User: The target is a bacterial KTSC domain-containing protein.

Target sequence: MERYKNTGGNSGISFFETGTDYILVKFSDTARPYKYSYQKAGCCHVEKMKALARKGSGLNTYINQYVKDLYD

Starting antibody Fv, numbered sequentially along each chain: VH: QVQLVQSGAEVKKPGASVKVSCKASGYTFTGYEINWVRQAPGQGLEWMGWIDPDSGKTNYAQKVQGRVTMTADTSTSTAYMDLRSLRSDDTAVYYCARNSYDSETKSWGIMDVWGQGTTVTVSS VL: DIVMTQTPLSLSVTPGQPASISCKSSQSLLESDGKTYLYWYLQKPGQPPQLLIYEASNRLSGVPDRFSGSGSGTDFTLKISRVEAEDVGIYYCMQGDQYPLTFGQGTKVEIK

Computed backbone of the complex, before any changes:
Amino acid sequence: MERYKNTGGNSGISFFETGTDYILVKFSDTARPYKYSYQKAGCCHVEKMKALARKGSGLNTYINQYVKDLYD
Amino acid sequence: QVQLVQSGAEVKKPGASVKVSCKASGYTFTGYEINWVRQAPGQGLEWMGWIDPDSGKTNYAQKVQGRVTMTADTSTSTAYMDLRSLRSDDTAVYYCARNSYDSETKSWGIMDVWGQGTTVTVSS
Amino acid sequence: DIVMTQTPLSLSVTPGQPASISCKSSQSLLESDGKTYLYWYLQKPGQPPQLLIYEASNRLSGVPDRFSGSGSGTDFTLKISRVEAEDVGIYYCMQGDQYPLTFGQGTKVEIK
């Protein structure tokens, strides 16, 4: 997994990993990672999440606003 | 070789504090979470909490909330667990253990590498 | 908190015979991603615990194939097909699904 930069300083996300059709997100307050796939969350959401993850800001807010329950 | 090496045994009186160190080697320290687990003599394992060494974020078990502080020094690749207001029932072996994610198998490895343990004895 | 219950608490086995350890969780450890966040550790005498089985049924690299994990939901089993002298110690199940992380009470395996 890659380190989420967390440039905002208070994000609840520690790590992420991208694949062709998914993003894996490790939240700091959960014991296990969560998978957001094209199949469950849709490709547009997943690709936006990948961009925010690489940027290091806004990912947790995006998840809460748009894909809160759309994990595998 | 991935390794966690802990500080030596401690003997403390009730009411004192103890700080156990856990020095990491053979991997990128800030890339992995560190758990702390204790084991009272003849007893099972009890999770105390974890620290993310990169952010300093922590999560403590309720039983030790308010008495424990977990820290990390990235310049020395060392995690610390500070337990205050010691009681006789804090007598235990204290372990550090790291988590990992294997991207090949897509598997979450919880506490896949352990330190050797640090014996803390609290007696009057 | 998820309560983990192991049975038996102690097991005495003739060398070369099978052993089986049960672990039950107070709630399901199977998640919608198809994974079960259940872990098995062995603590040999005088040593720290070591991970044997991750995510219910997967052996860590270097763990002998006589160890197998199975189960889903709330009922889990660790089997040792032919117990050897080096297998003695205390076995713990642990759930990695929710904080706080919680262990079973342990099962002590001894040779008769």

All structures and outcomes here are computational predictions, not measurements.

What does VL D97Y do in the first trial?

Model: It ranks worse than the starting design. In CDR-L3, D97 forms a salt bridge with target R32, which neutral tyrosine cannot replace. The mutant has no reliable pose, so that explanation is tentative.

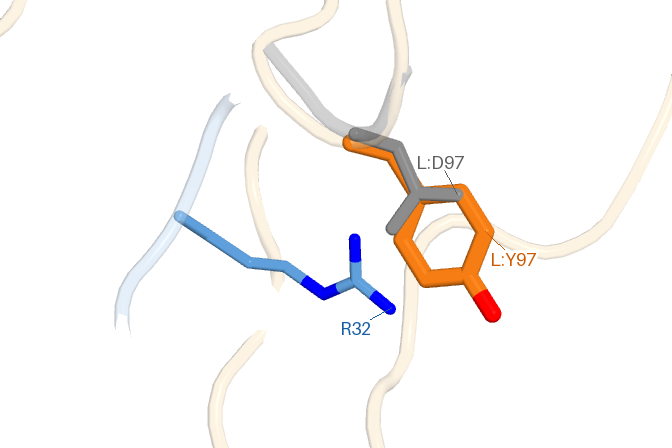
VL D97Y near target R32, with the old side chain gray, the new one orange and the target blue. Only one of the repeated predictions is pictured each time, with dashes for its possible hydrogen bonds; some don't hold up in repeat predictions, and the text doesn't count them.

User: And VH E33Y, in CDR-H1?

Model: Predicted affinity is far higher, making this the incumbent. Glutamate lies against target F15 and pairs with K26. Tyrosine keeps F15, hydrogen-bonds to K26 and S14, and rests on S14 too. VH W108 also gains target M1 and F15. An aromatic ring with a polar tip seems to suit this mixed surface.

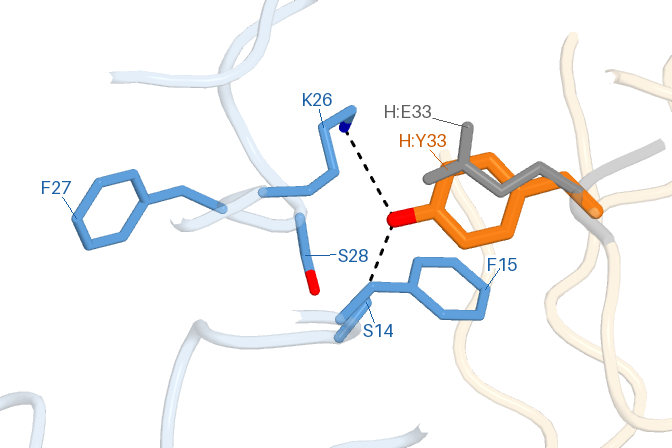
VH E33Y with target S14, F15 and K26.

User: With Y33 kept, what about VH D54P, VL Y37F and VL Y99N?

Model: The design ranks far worse. P54 loses the salt bridge to target R3, while F37 still touches R32. N99 trades broad contact with the target's D29–A31 loop for one backbone hydrogen bond. Either loss could contribute.

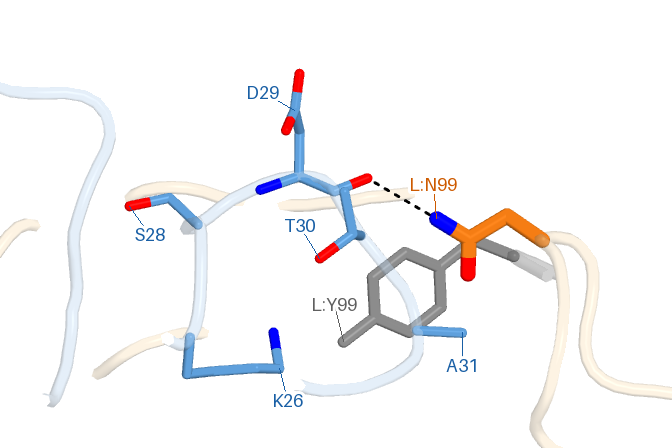
VL Y99N beside target D29, T30 and A31.

User: VH D52N and D54L, both in CDR-H2?

Model: The predicted effect is strongly negative. Both aspartates pair with target R3, and both replacements are uncharged. That plausibly matters, though no dependable pose emerges.

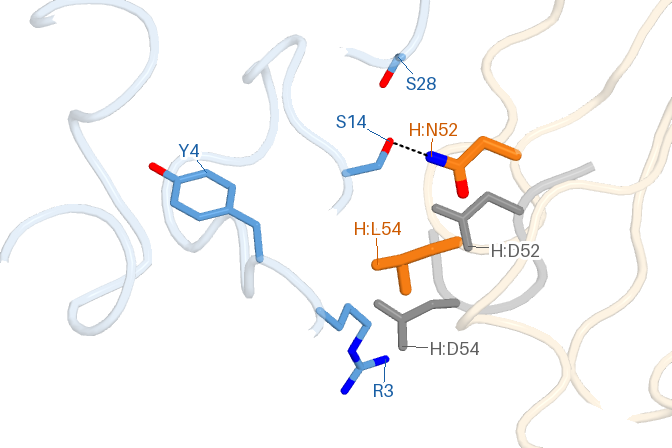
VH D52N and D54L near target R3.

User: What about VH G31P, VH D52E and VL D33P?

Model: These are computed to be highly unfavorable. P31 gains target F15, and E52 keeps the R3 salt bridge. However, P33 gives up the bridge to target R32, and VH T30 loses its backbone hydrogen bond to R3. The prolines may distort their loops.

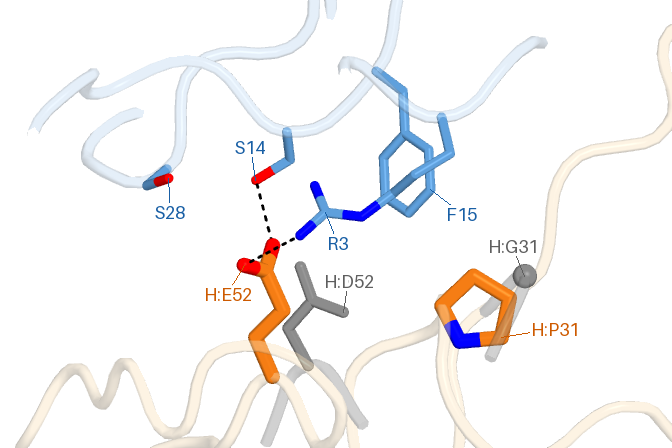
VH D52E and G31P with target R3, S14 and F15.

User: Suppose VL takes S32H, D33E and Y99L.

Model: It is predicted to bind more weakly. H32 swaps a hydrogen bond to target D72's backbone for one to R32. E33 keeps its charge but loses the R32 salt bridge, suggesting that length matters. L99 holds target T30 and A31 but loses D29.

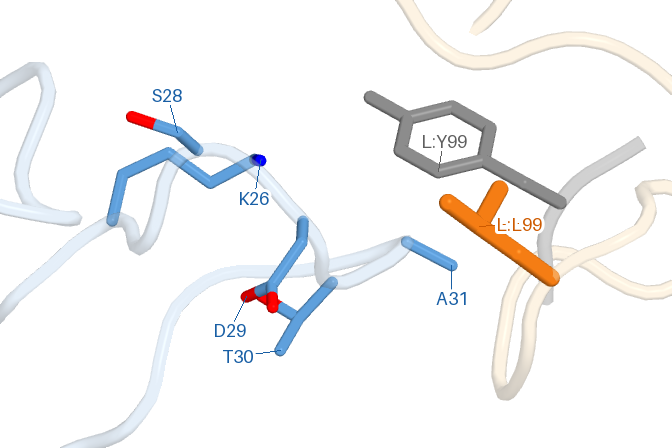
VL Y99L beside target D29, T30 and A31.

User: How do VH T30F, Y33Q and D52E fare?

Model: Far worse than the incumbent in the ranking. F30 loses the hydrogen bond to target R3, and Q33 only grazes the surface where tyrosine holds S14, F15 and K26. E52 retains its salt bridge, so the other two are likelier causes.

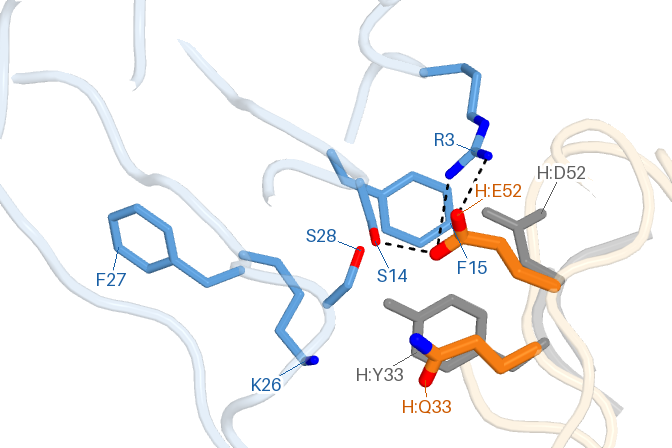
VH Y33Q and D52E with target R3, S14, F15 and K26.

User: VL Y37Q with VL G96R?

Model: Predicted affinity is much lower. Q37 still touches target R32 and R96 hydrogen-bonds to A31's backbone, but the bridge from VL D33 to R32 disappears. Extra positive charge may disturb the acidic cluster around that arginine.

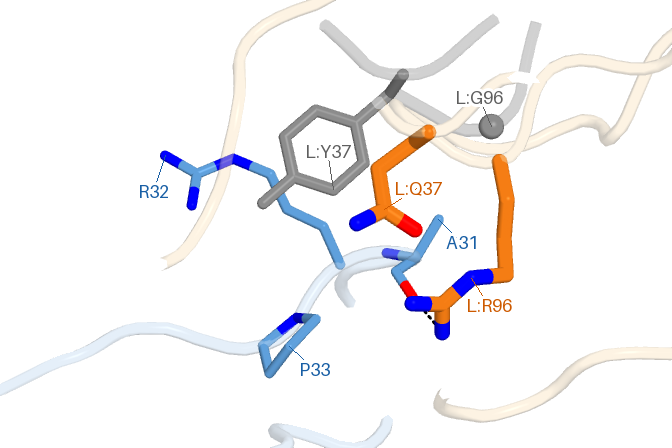
VL G96R and Y37Q near target A31 and R32.

User: What happens with VH D54Y and VL Q98E?

Model: The pair ranks better and becomes the incumbent. Y54 forfeits the salt bridge to target R3, but lies against both R3 and K5 and hydrogen-bonds to K5's backbone. VH D52 still supplies a countercharge. Position 98 only brushes target A31 either way, so Y54 is the likelier contributor, though it is not tested alone.

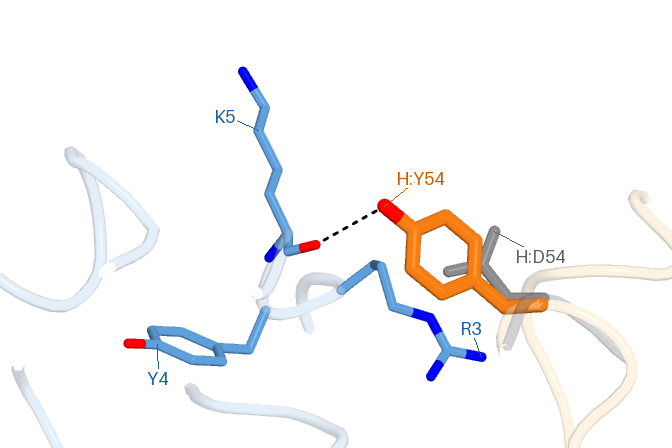
VH D54Y with target R3 and K5.

User: Building on that, what about VH Y54P, VL D33E and VL Y37R?

Model: The predicted effect is sharply negative. P54 loses target K5, and E33 leaves R32 for K35. R37 puts a positive charge beside target R32, and VL E31 loses its salt bridge there too, consistent with repulsion.

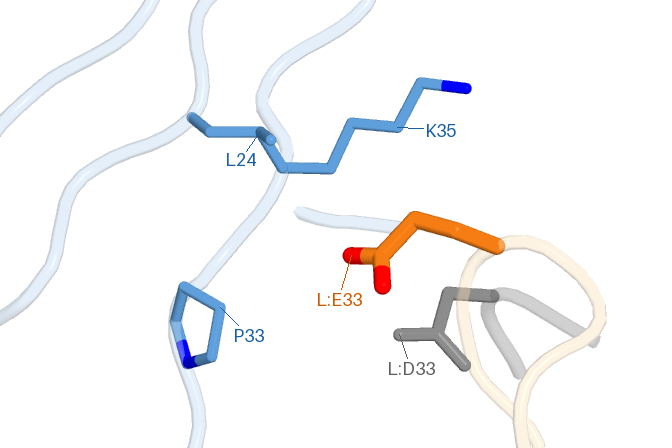
VL D33E near target P33 and K35, with the old binder laid onto the new pose.

User: VH Y33A, D52Q and Y101F?

Model: This ranks far worse. It removes the ring against target F15, the charge facing R3 and the hydroxyl available to bond with E17. Without a trustworthy pose, these losses cannot be weighed separately.

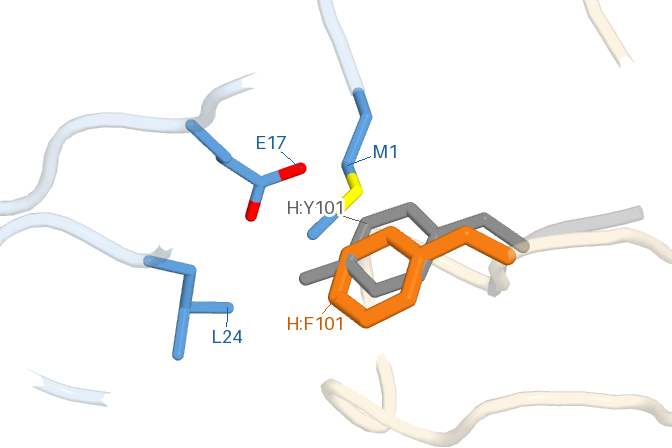
VH Y101F with target M1, E17 and L24.

User: And VH Y54F with VL E98R and Y99W?

Model: The design is predicted to bind much more weakly. F54 keeps target R3 and K5 but lacks the hydroxyl, and the K5 hydrogen bond goes. R98 stays peripheral. W99 keeps the target loop and bonds to S28's backbone, yet VH Y33 loses its bond to K26, perhaps through crowding.

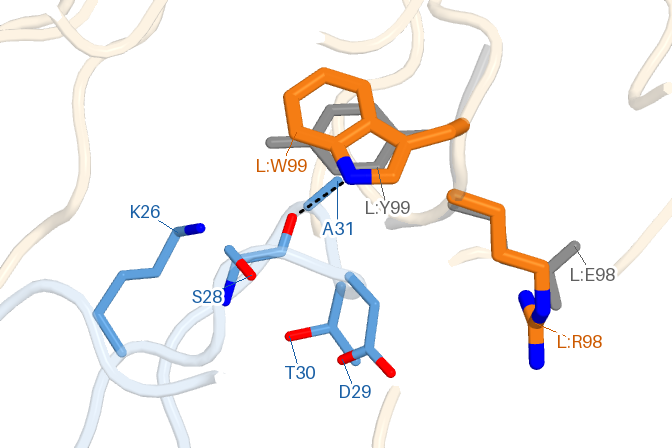
VL Y99W and E98R with target K26 and S28–A31.

User: What about VH Y54I and VL D33R?

Model: Together they are computed to be very unfavorable. I54 loses target K5 and scarcely reaches R3. R33 reverses the charge that pairs with target R32 and lies against D72 instead. Both arginine sites thus lose support.

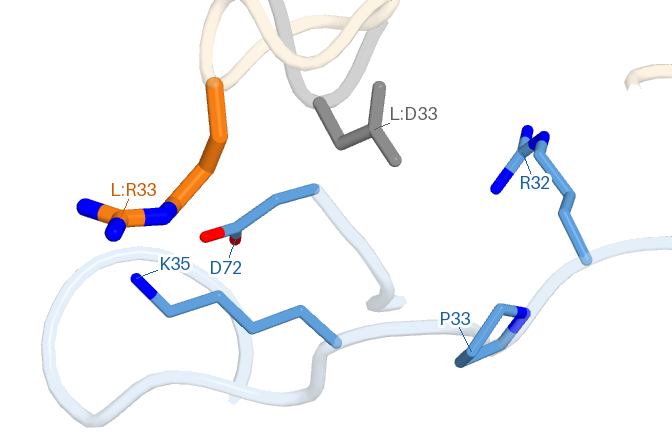
VL D33R with target R32 and D72.

User: How about VH S55D, S107A and I110L?

Model: Predicted affinity is higher, and all three join the incumbent. None of these CDR-H2 and CDR-H3 positions steadily touches the target, before or after. New hydrogen bonds link VH N59 to target S28's backbone and VL Y99 to K26. The loops may settle differently, but the contacts do not reveal which mutation helps.

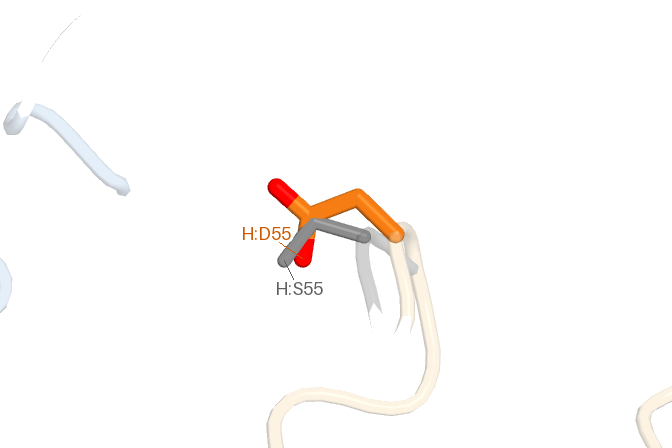
VH S55D, with no target residue close enough to draw.

User: From there, VH W108Q and VL S32M?

Model: They rank far worse. In CDR-H3, W108 spans target M1, F15, K26 and P33 and bonds to A31's backbone, whereas glutamine keeps only P33. M32 touches target D72 without serine's hydrogen bond. Losing the broad ring is probably the larger cost.

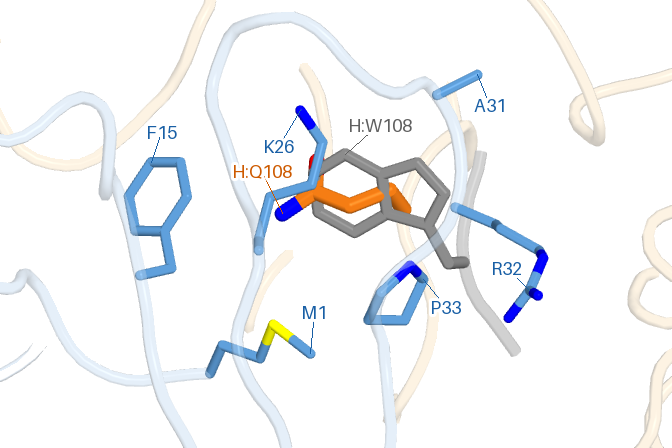
VH W108Q with target M1, F15, K26, A31 and P33.

User: VH S103K with VL S32Y?

Model: Predicted affinity is about the same, so the incumbent stays. K103 makes fuller contact with target E17, and Y32 trades the D72 hydrogen bond for contact with R32 and Y71. VL E31 and D33 lose their R32 bridges, though D33 gains one with K35. Gains and losses may cancel.

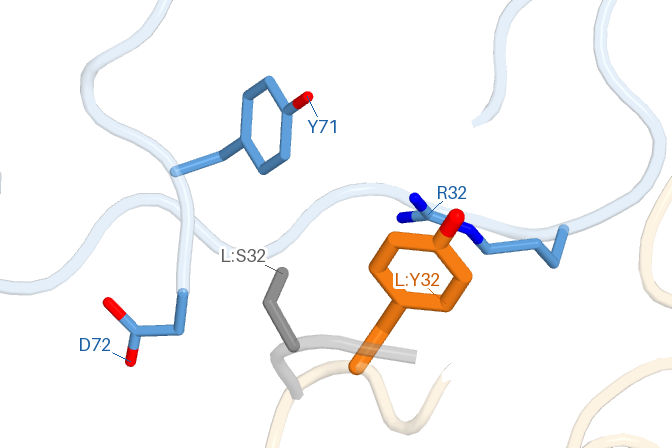
VL S32Y with target R32, Y71 and D72.

User: And VH K106R with VL G96V?

Model: The predicted effect is roughly neutral, and neither is kept. R106 still rests on target Y22 but loses lysine's hydrogen bond and approaches the like-charged K35. V96, like glycine, only skims target A31 and R32.

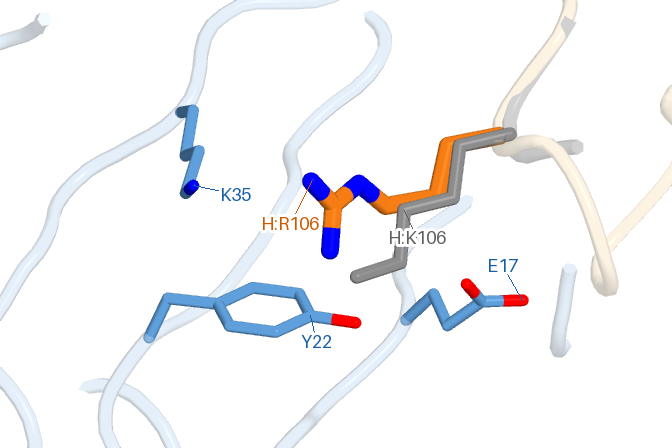
VH K106R near target Y22 and K35.

User: Which design is best overall?

Model: The one carrying VH E33Y, D54Y, S55D, S107A and I110L with VL Q98E. It ranks far better than the start, with a confidently predicted interface.

Its sequence: VH: QVQLVQSGAEVKKPGASVKVSCKASGYTFTGYYINWVRQAPGQGLEWMGWIDPYDGKTNYAQKVQGRVTMTADTSTSTAYMDLRSLRSDDTAVYYCARNSYDSETKAWGLMDVWGQGTTVTVSS VL: DIVMTQTPLSLSVTPGQPASISCKSSQSLLESDGKTYLYWYLQKPGQPPQLLIYEASNRLSGVPDRFSGSGSGTDFTLKISRVEAEDVGIYYCMQGDEYPLTFGQGTKVEIK

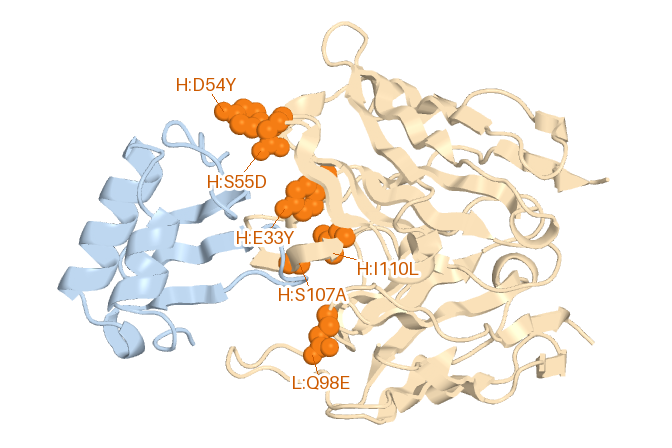
The final complex, with the target pale blue, the binder pale orange and the mutated side chains as orange spheres.

User: What does this target want from a binder?

Model: The predictions favor aromatics that can also hydrogen-bond. The clearest case is VH Y33, on target S14 and F15. Evidence from combined mutations supports VH Y54 along R3 and K5, VH Y101 at M1, E17 and L24, VH W108 across F15, K26 and P33, and VL Y99 on the D29–A31 loop.

They also favor acidic partners for the target's arginines: VH D52 for R3, and VL E31 and D33 for R32, with VL Y37 alongside. VL D97 seems worth keeping too. Salt bridges can be traded, though, as both added tyrosines replace one.

They disfavor combinations that shrink those aromatics, put prolines in the contacting loops, or add positive charge at VL 33, 37 or 96, near target R32.